# Mutating a minibinder against 2-hydroxychromene-2-carboxylate isomerase

The target is 2-hydroxychromene-2-carboxylate isomerase from an Acidobacteriota bacterium. Its site combines a nonpolar patch, formed by helices and loops, with several charged side chains, mostly basic.

Target sequence: MIQVPFYFDFISPYSWLALTQAPKMSARLGIRWELRPVVYAKLLEAHGLLGPGEVPAKRKAMFADLLRCSHLLGQPFSGPPAHPFRSLQALRIACLFRKQDGALDLCLALANAAWAEGRDLTDMAVLAEVVAAQGLLAEGLEERLQEPDLKADLRALTDGALAAGVFGVPTFLHDGELFWGHDRMEHLEKRITGDLPPAGEQLKELQRLRRGTDRPSLPVKGK

Starting 64-residue binder: MTEEEKFEKSFEKNYPKVAEWFMKEEGLSEEEAREKAEKELREWAEDYKDIDFDFAKVFLRLLI

Folding the sequences together gives this model.
């Protein structure tokens, strides 16, 4: 069975949209997601990336895009009580359960609580309620989330994402290739089914492409 | 350098833009915005203290 690393953070509305599509895609393809919750703020720091708050026109366009995607995917958008919000405890919950049956449904429920239901993911009562509603053990949850090994697991997942070249969420890793964005899940599906041929040697050629004027470190390709 | 010293160094460098954002988006006075920026950045720094990064530097990058 193909297992696909799936990097996400609940602070990302596009990670939420990816989570809404993941169960049906994995069932359709007979694949499994290898869940890799990561601290998105750390990815932004390590890569020096600009976020929507630093580019007002991009932020505005992203809100409009989010609403279009939500509508077309049939996923009601409500938004969290505040953004940014501290997703750390929700990420630790994802780490705690990520290798258990029902982990994907739990991560989807956590993302829905924030983005579809407008709930506060910093509230341990909300988090415990979501865990229990998924039929998972919520007893002692707050204490379990403080265990050093669990905290180290999230750090290792985040460091591993950086080492793999992950710069944003959601991101999927398949056969050494990153598929960045919920809107690239279709490309990932076609790569798995064989309807999209691998980039092959042409990708290596493009990576060796000489810069025309050896310009300073501007982004190689804008999105 | 202690964790408090790291926070204070980063806060003094980064808070003006965070406070300006609160003034603009929430209509706060300069003093109110600074107090809110410090409160928010301290809470985030405390929560994320086991993750090695400078939250005050990236706060605005997380906004939608």

All structures and effects on binding are a model's predictions, plausible but unmeasured. Each mutant is compared with its parent, the best design so far.

## R61H

Binder Arg61 touches target Leu49 and forms a salt bridge with Glu54. With R61H, predicted target engagement is comparable to that of the parent, which is kept. His61 hydrogen-bonds to the target backbone at Leu49 and Gly51, perhaps offsetting the lost bridge.

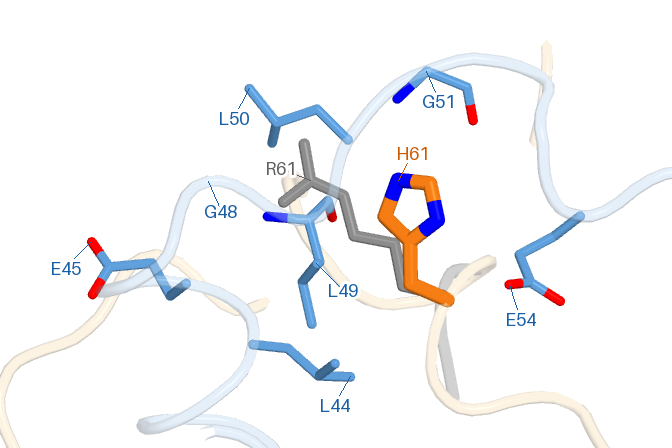
R61H near target Leu49, Gly51 and Glu54, with the old side chain gray, the new orange and target residues blue. Each close-up shows one of several predicted models, with close polar atoms joined by dashes; the text follows the consensus of the predictions, so the two can differ.

## E43D and L62A

Binder Glu43 pairs with target Arg86, while Leu62 nestles among target Ile11, Tyr40, Ala41, Leu44 and Pro84. The predicted verdict is a loss. Asp43 hardly reaches Arg86 and Ala62 retains only Pro84, so either shortening could be responsible.

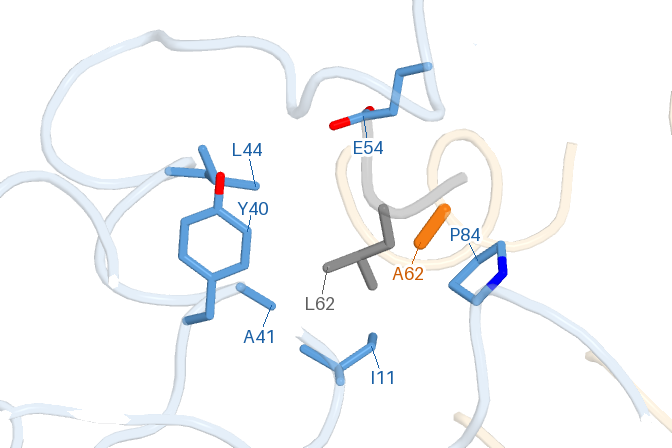
L62A among target Ile11, Tyr40, Leu44 and Pro84.

## W44V and I64T

Binder Trp44 lies against target Pro84, Phe85 and Arg86; Ile64 touches target Pro13, Phe63, His83 and Trp115. Set against the parent, the mutant's modelled binding is far inferior. It cannot be placed reliably, but lost nonpolar surface is a plausible cause.

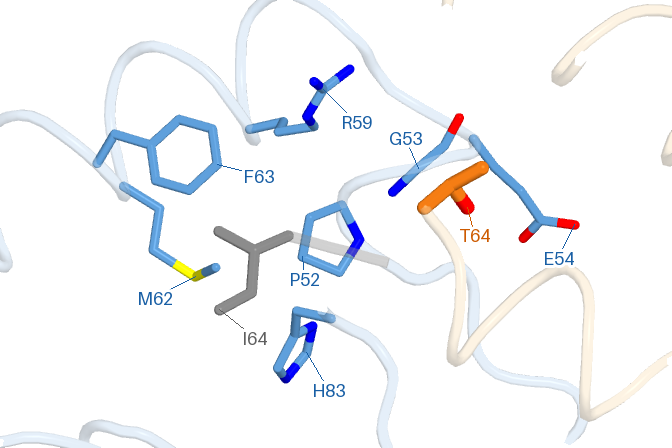
I64T overlaid on the parent's pose, near target Arg59, Phe63 and His83.

## E25R and D54N

Binder Glu25 grazes target Arg59, and the backbone of Asp54 hydrogen-bonds to target Glu45. Predicted engagement is sharply reduced, with no dependable binding geometry. Both mutations make the binder less negative, which may suit this basic site poorly.

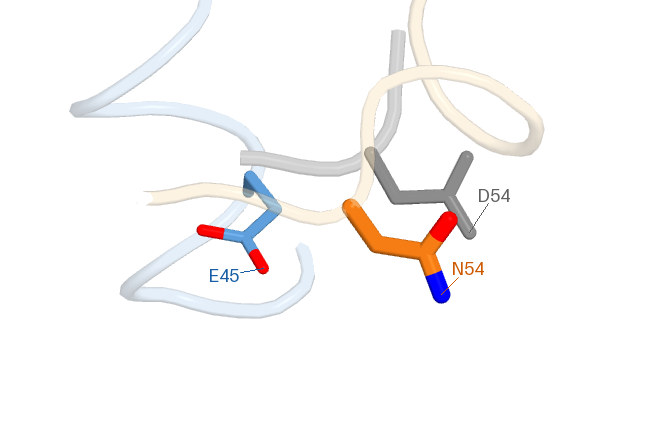
D54N beside target Glu45.

## D47E

Asp47, in the binder's second helix, rests against target Arg86. The computed verdict is a gain, and D47E is carried forward. Glu47 adds a salt bridge to Arg86, probably because its extra methylene brings the carboxylate within reach.

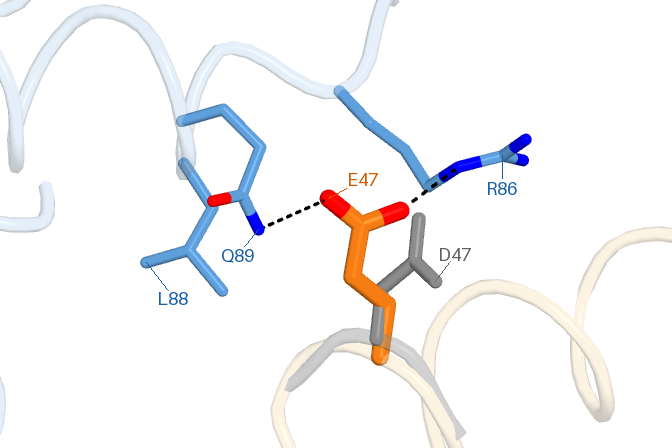
D47E beside target Arg86, Leu88 and Gln89.

## I51E and R61M

Binder Ile51 touches target Val39 and Arg155; Arg61 now hydrogen-bonds to the target backbone at Leu44 and Leu49. Compared with the parent, predicted binding is inferior. Glu51 pairs with target Arg92, while binder Asp50 loses its bridges to Arg92 and Arg155. Met61 keeps contact without hydrogen bonds. Either mutation could contribute.

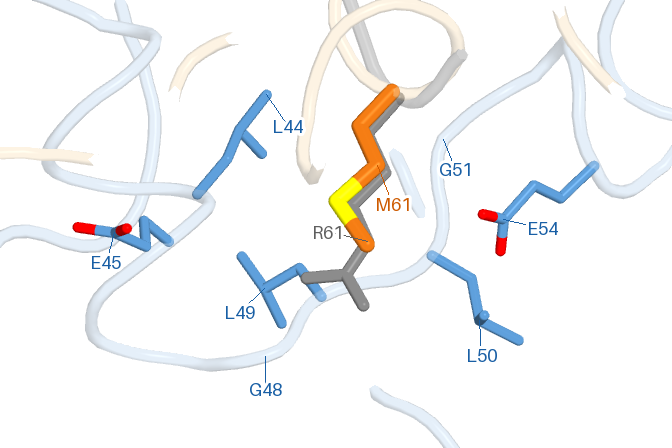
R61M near target Leu44, Leu49 and Gly51.

## I51E

Here binder Ile51, against target Val39 and Arg155, changes alone. Predicted engagement is reduced, so the loss does not require R61M. Glu51 again takes target Arg92 from binder Asp50, suggesting that it trades useful nonpolar contact for competition with a neighbour.

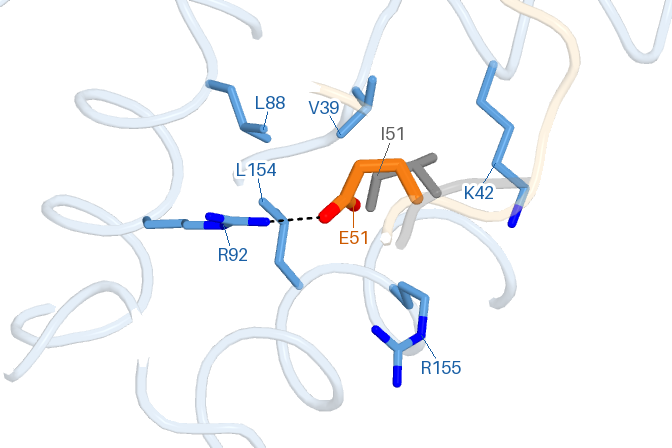
I51E near target Val39, Arg92 and Arg155.

## E47R and F59W

Binder Glu47 pairs with target Arg86, and Phe59 touches target Pro84. The predicted verdict is a heavy loss, leaving the binder's placement uncertain. Arg47 may repel Arg86, or the larger Trp59 may crowd the interface.

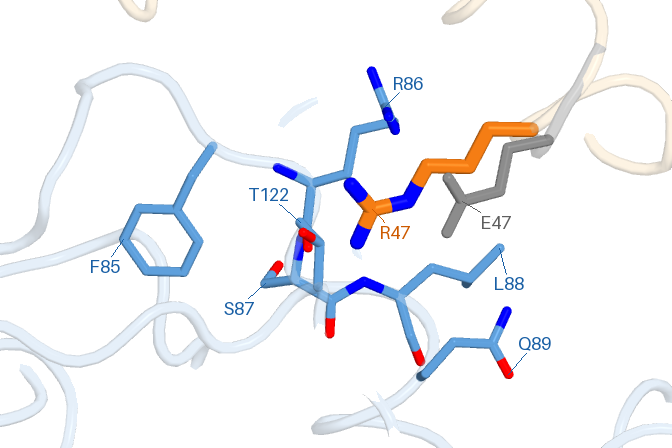
E47R overlaid on the parent's pose, near target Arg86 and Leu88.

## D52G and I64Q

Binder Asp52 hydrogen-bonds through its backbone to target Lys42; Ile64 touches target Pro13, Phe63 and His83. The mutant is predicted to bind less well than the parent. Gly52 keeps the hydrogen bond but may loosen its loop, while Gln64 gives up the nonpolar contacts. The two effects are not separated.

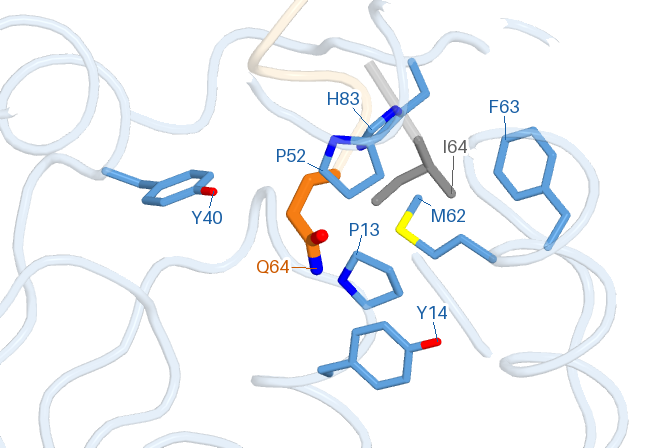
I64Q near target Pro13, Phe63 and His83.

## W44E

Binder Trp44 covers the target loop from Pro84 to Arg86. With W44E, computed engagement falls steeply and no trustworthy complex emerges. A negative charge near Arg86 apparently cannot replace a broad aromatic face.

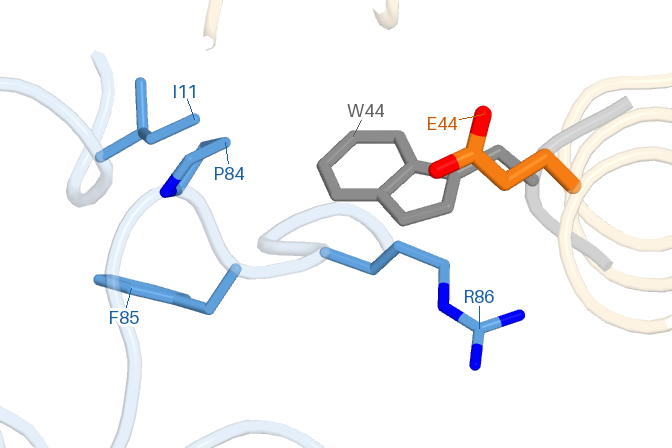
W44E beside target Pro84, Phe85 and Arg86.

## D50Y and D54K

Binder Asp50 bridges target Arg92 and Arg155, and the Asp54 backbone bonds to target Glu45. The modelled verdict is a large loss, without a settled pose. Tyrosine cannot form those salt bridges, and lysine adds positive charge near a basic site; either may matter.

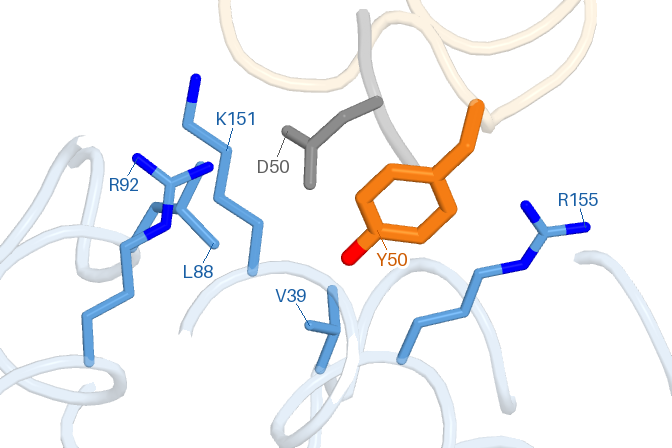
D50Y near target Arg92, Lys151 and Arg155.

## F59L and L62R

Phe59 and Leu62, in the binder's third helix, both touch target Pro84, with Leu62 filling the adjoining nonpolar patch. Against the parent, predicted binding is far inferior. Leu59 makes no consistent contact and Arg62 retains only Pro84, probably leaving the patch poorly covered.

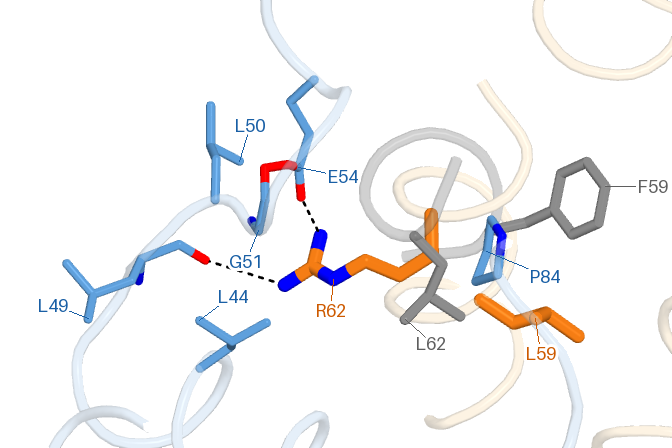
F59L and L62R near target Leu44, Glu54 and Pro84, with the parent overlaid on the mutant's pose.

## F53I and I64Q

Binder loop residue Phe53 touches target Ala41, Lys42 and Glu45; terminal Ile64 touches target Pro13, Phe63 and His83. Predicted engagement improves, and both mutations are carried forward.

Ile53 keeps Ala41 and Lys42, which binder Phe55 and Ile51, respectively, now also reach. Gln64 only brushes the target. The smaller residue at 53 may let its neighbours settle closer, but neither mutation is tested alone.

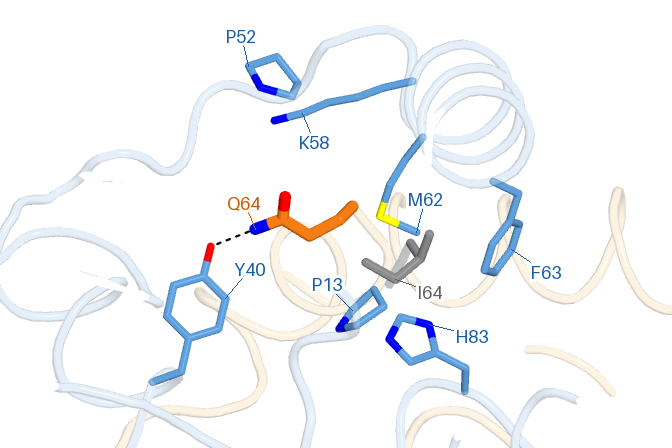
I64Q near target Lys58, Met62 and Phe63.

## I53R and V58R

Binder Ile53 meets target Ala41 and Lys42, and Val58 meets target Leu44 and Glu45. The predicted verdict is a severe loss, with no reliable placement. Long, charged arginines probably fit poorly against this target helix.

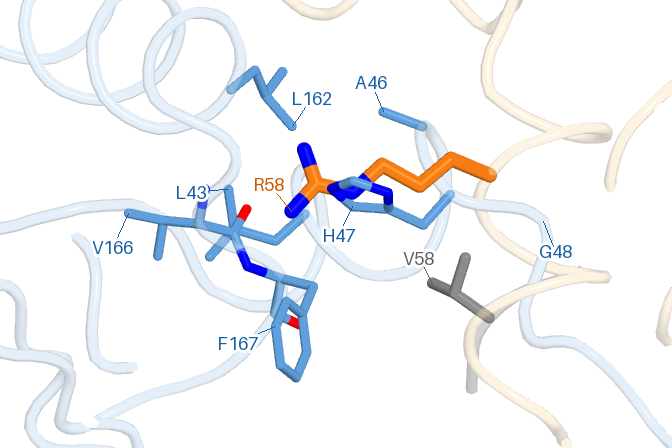
V58R overlaid on the parent's pose, with target Leu43, Ala46 and His47.

## E43I and A45S

Binder Glu43 forms a salt bridge with target Arg86, whereas Ala45 has no lasting target contact. Set against the parent, the mutant's predicted binding is superior, and both mutations are kept. Ile43 lies against Arg86, whose charge is still met by binder Glu47, so nonpolar contact may suffice at 43. Contacts cannot explain any contribution from Ser45, which stays off the interface.

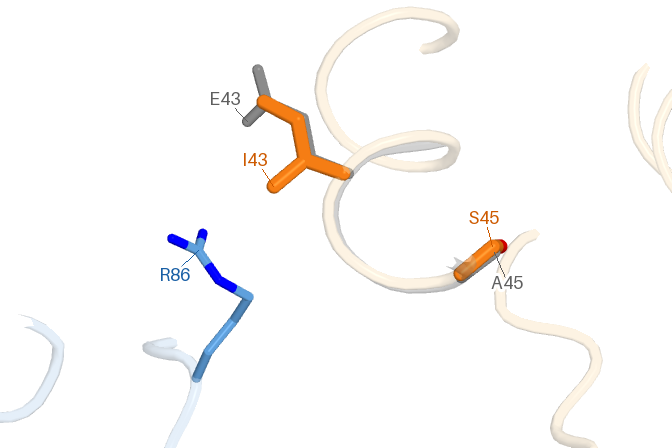
E43I and A45S with target Arg86.

## The resulting design

The best design carries E43I, A45S, D47E, F53I and I64Q. It is predicted to bind far better than the starting binder, through a confidently modelled interface.

Final sequence: MTEEEKFEKSFEKNYPKVAEWFMKEEGLSEEEAREKAEKELRIWSEEYKDIDIDFAKVFLRLLQ

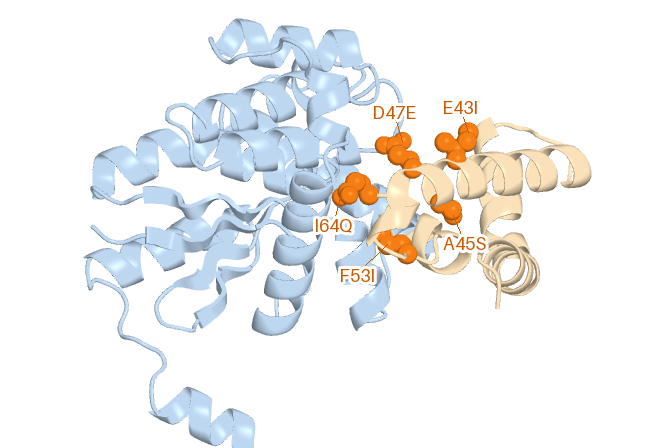
The final complex, with the target pale blue, the binder pale orange and mutated side chains as orange spheres.

## What this target wants from a binder

Around target Arg86, the predictions favor a binder with aromatic Trp44 and an acid at 47 long enough to form a salt bridge. Binder Tyr48, never varied, hydrogen-bonds to the nearby target backbone. The preferred designs also keep Asp50 for target Arg92 and Arg155, and nonpolar side chains at binder positions 51, 53, 58, 59 and 62 for the surface around target Val39, Ala41, Leu44 and Pro84. Binder Ile43, Ser45, Ile53 and Gln64 are supported only as members of pairs.

The predictions disfavor glutamate at binder positions 44 and 51. With less certainty, because these mutations come in pairs, they also argue against shrinking Leu62, replacing Asp50 or Asp54, and placing arginine at 47, 53, 58 or 62.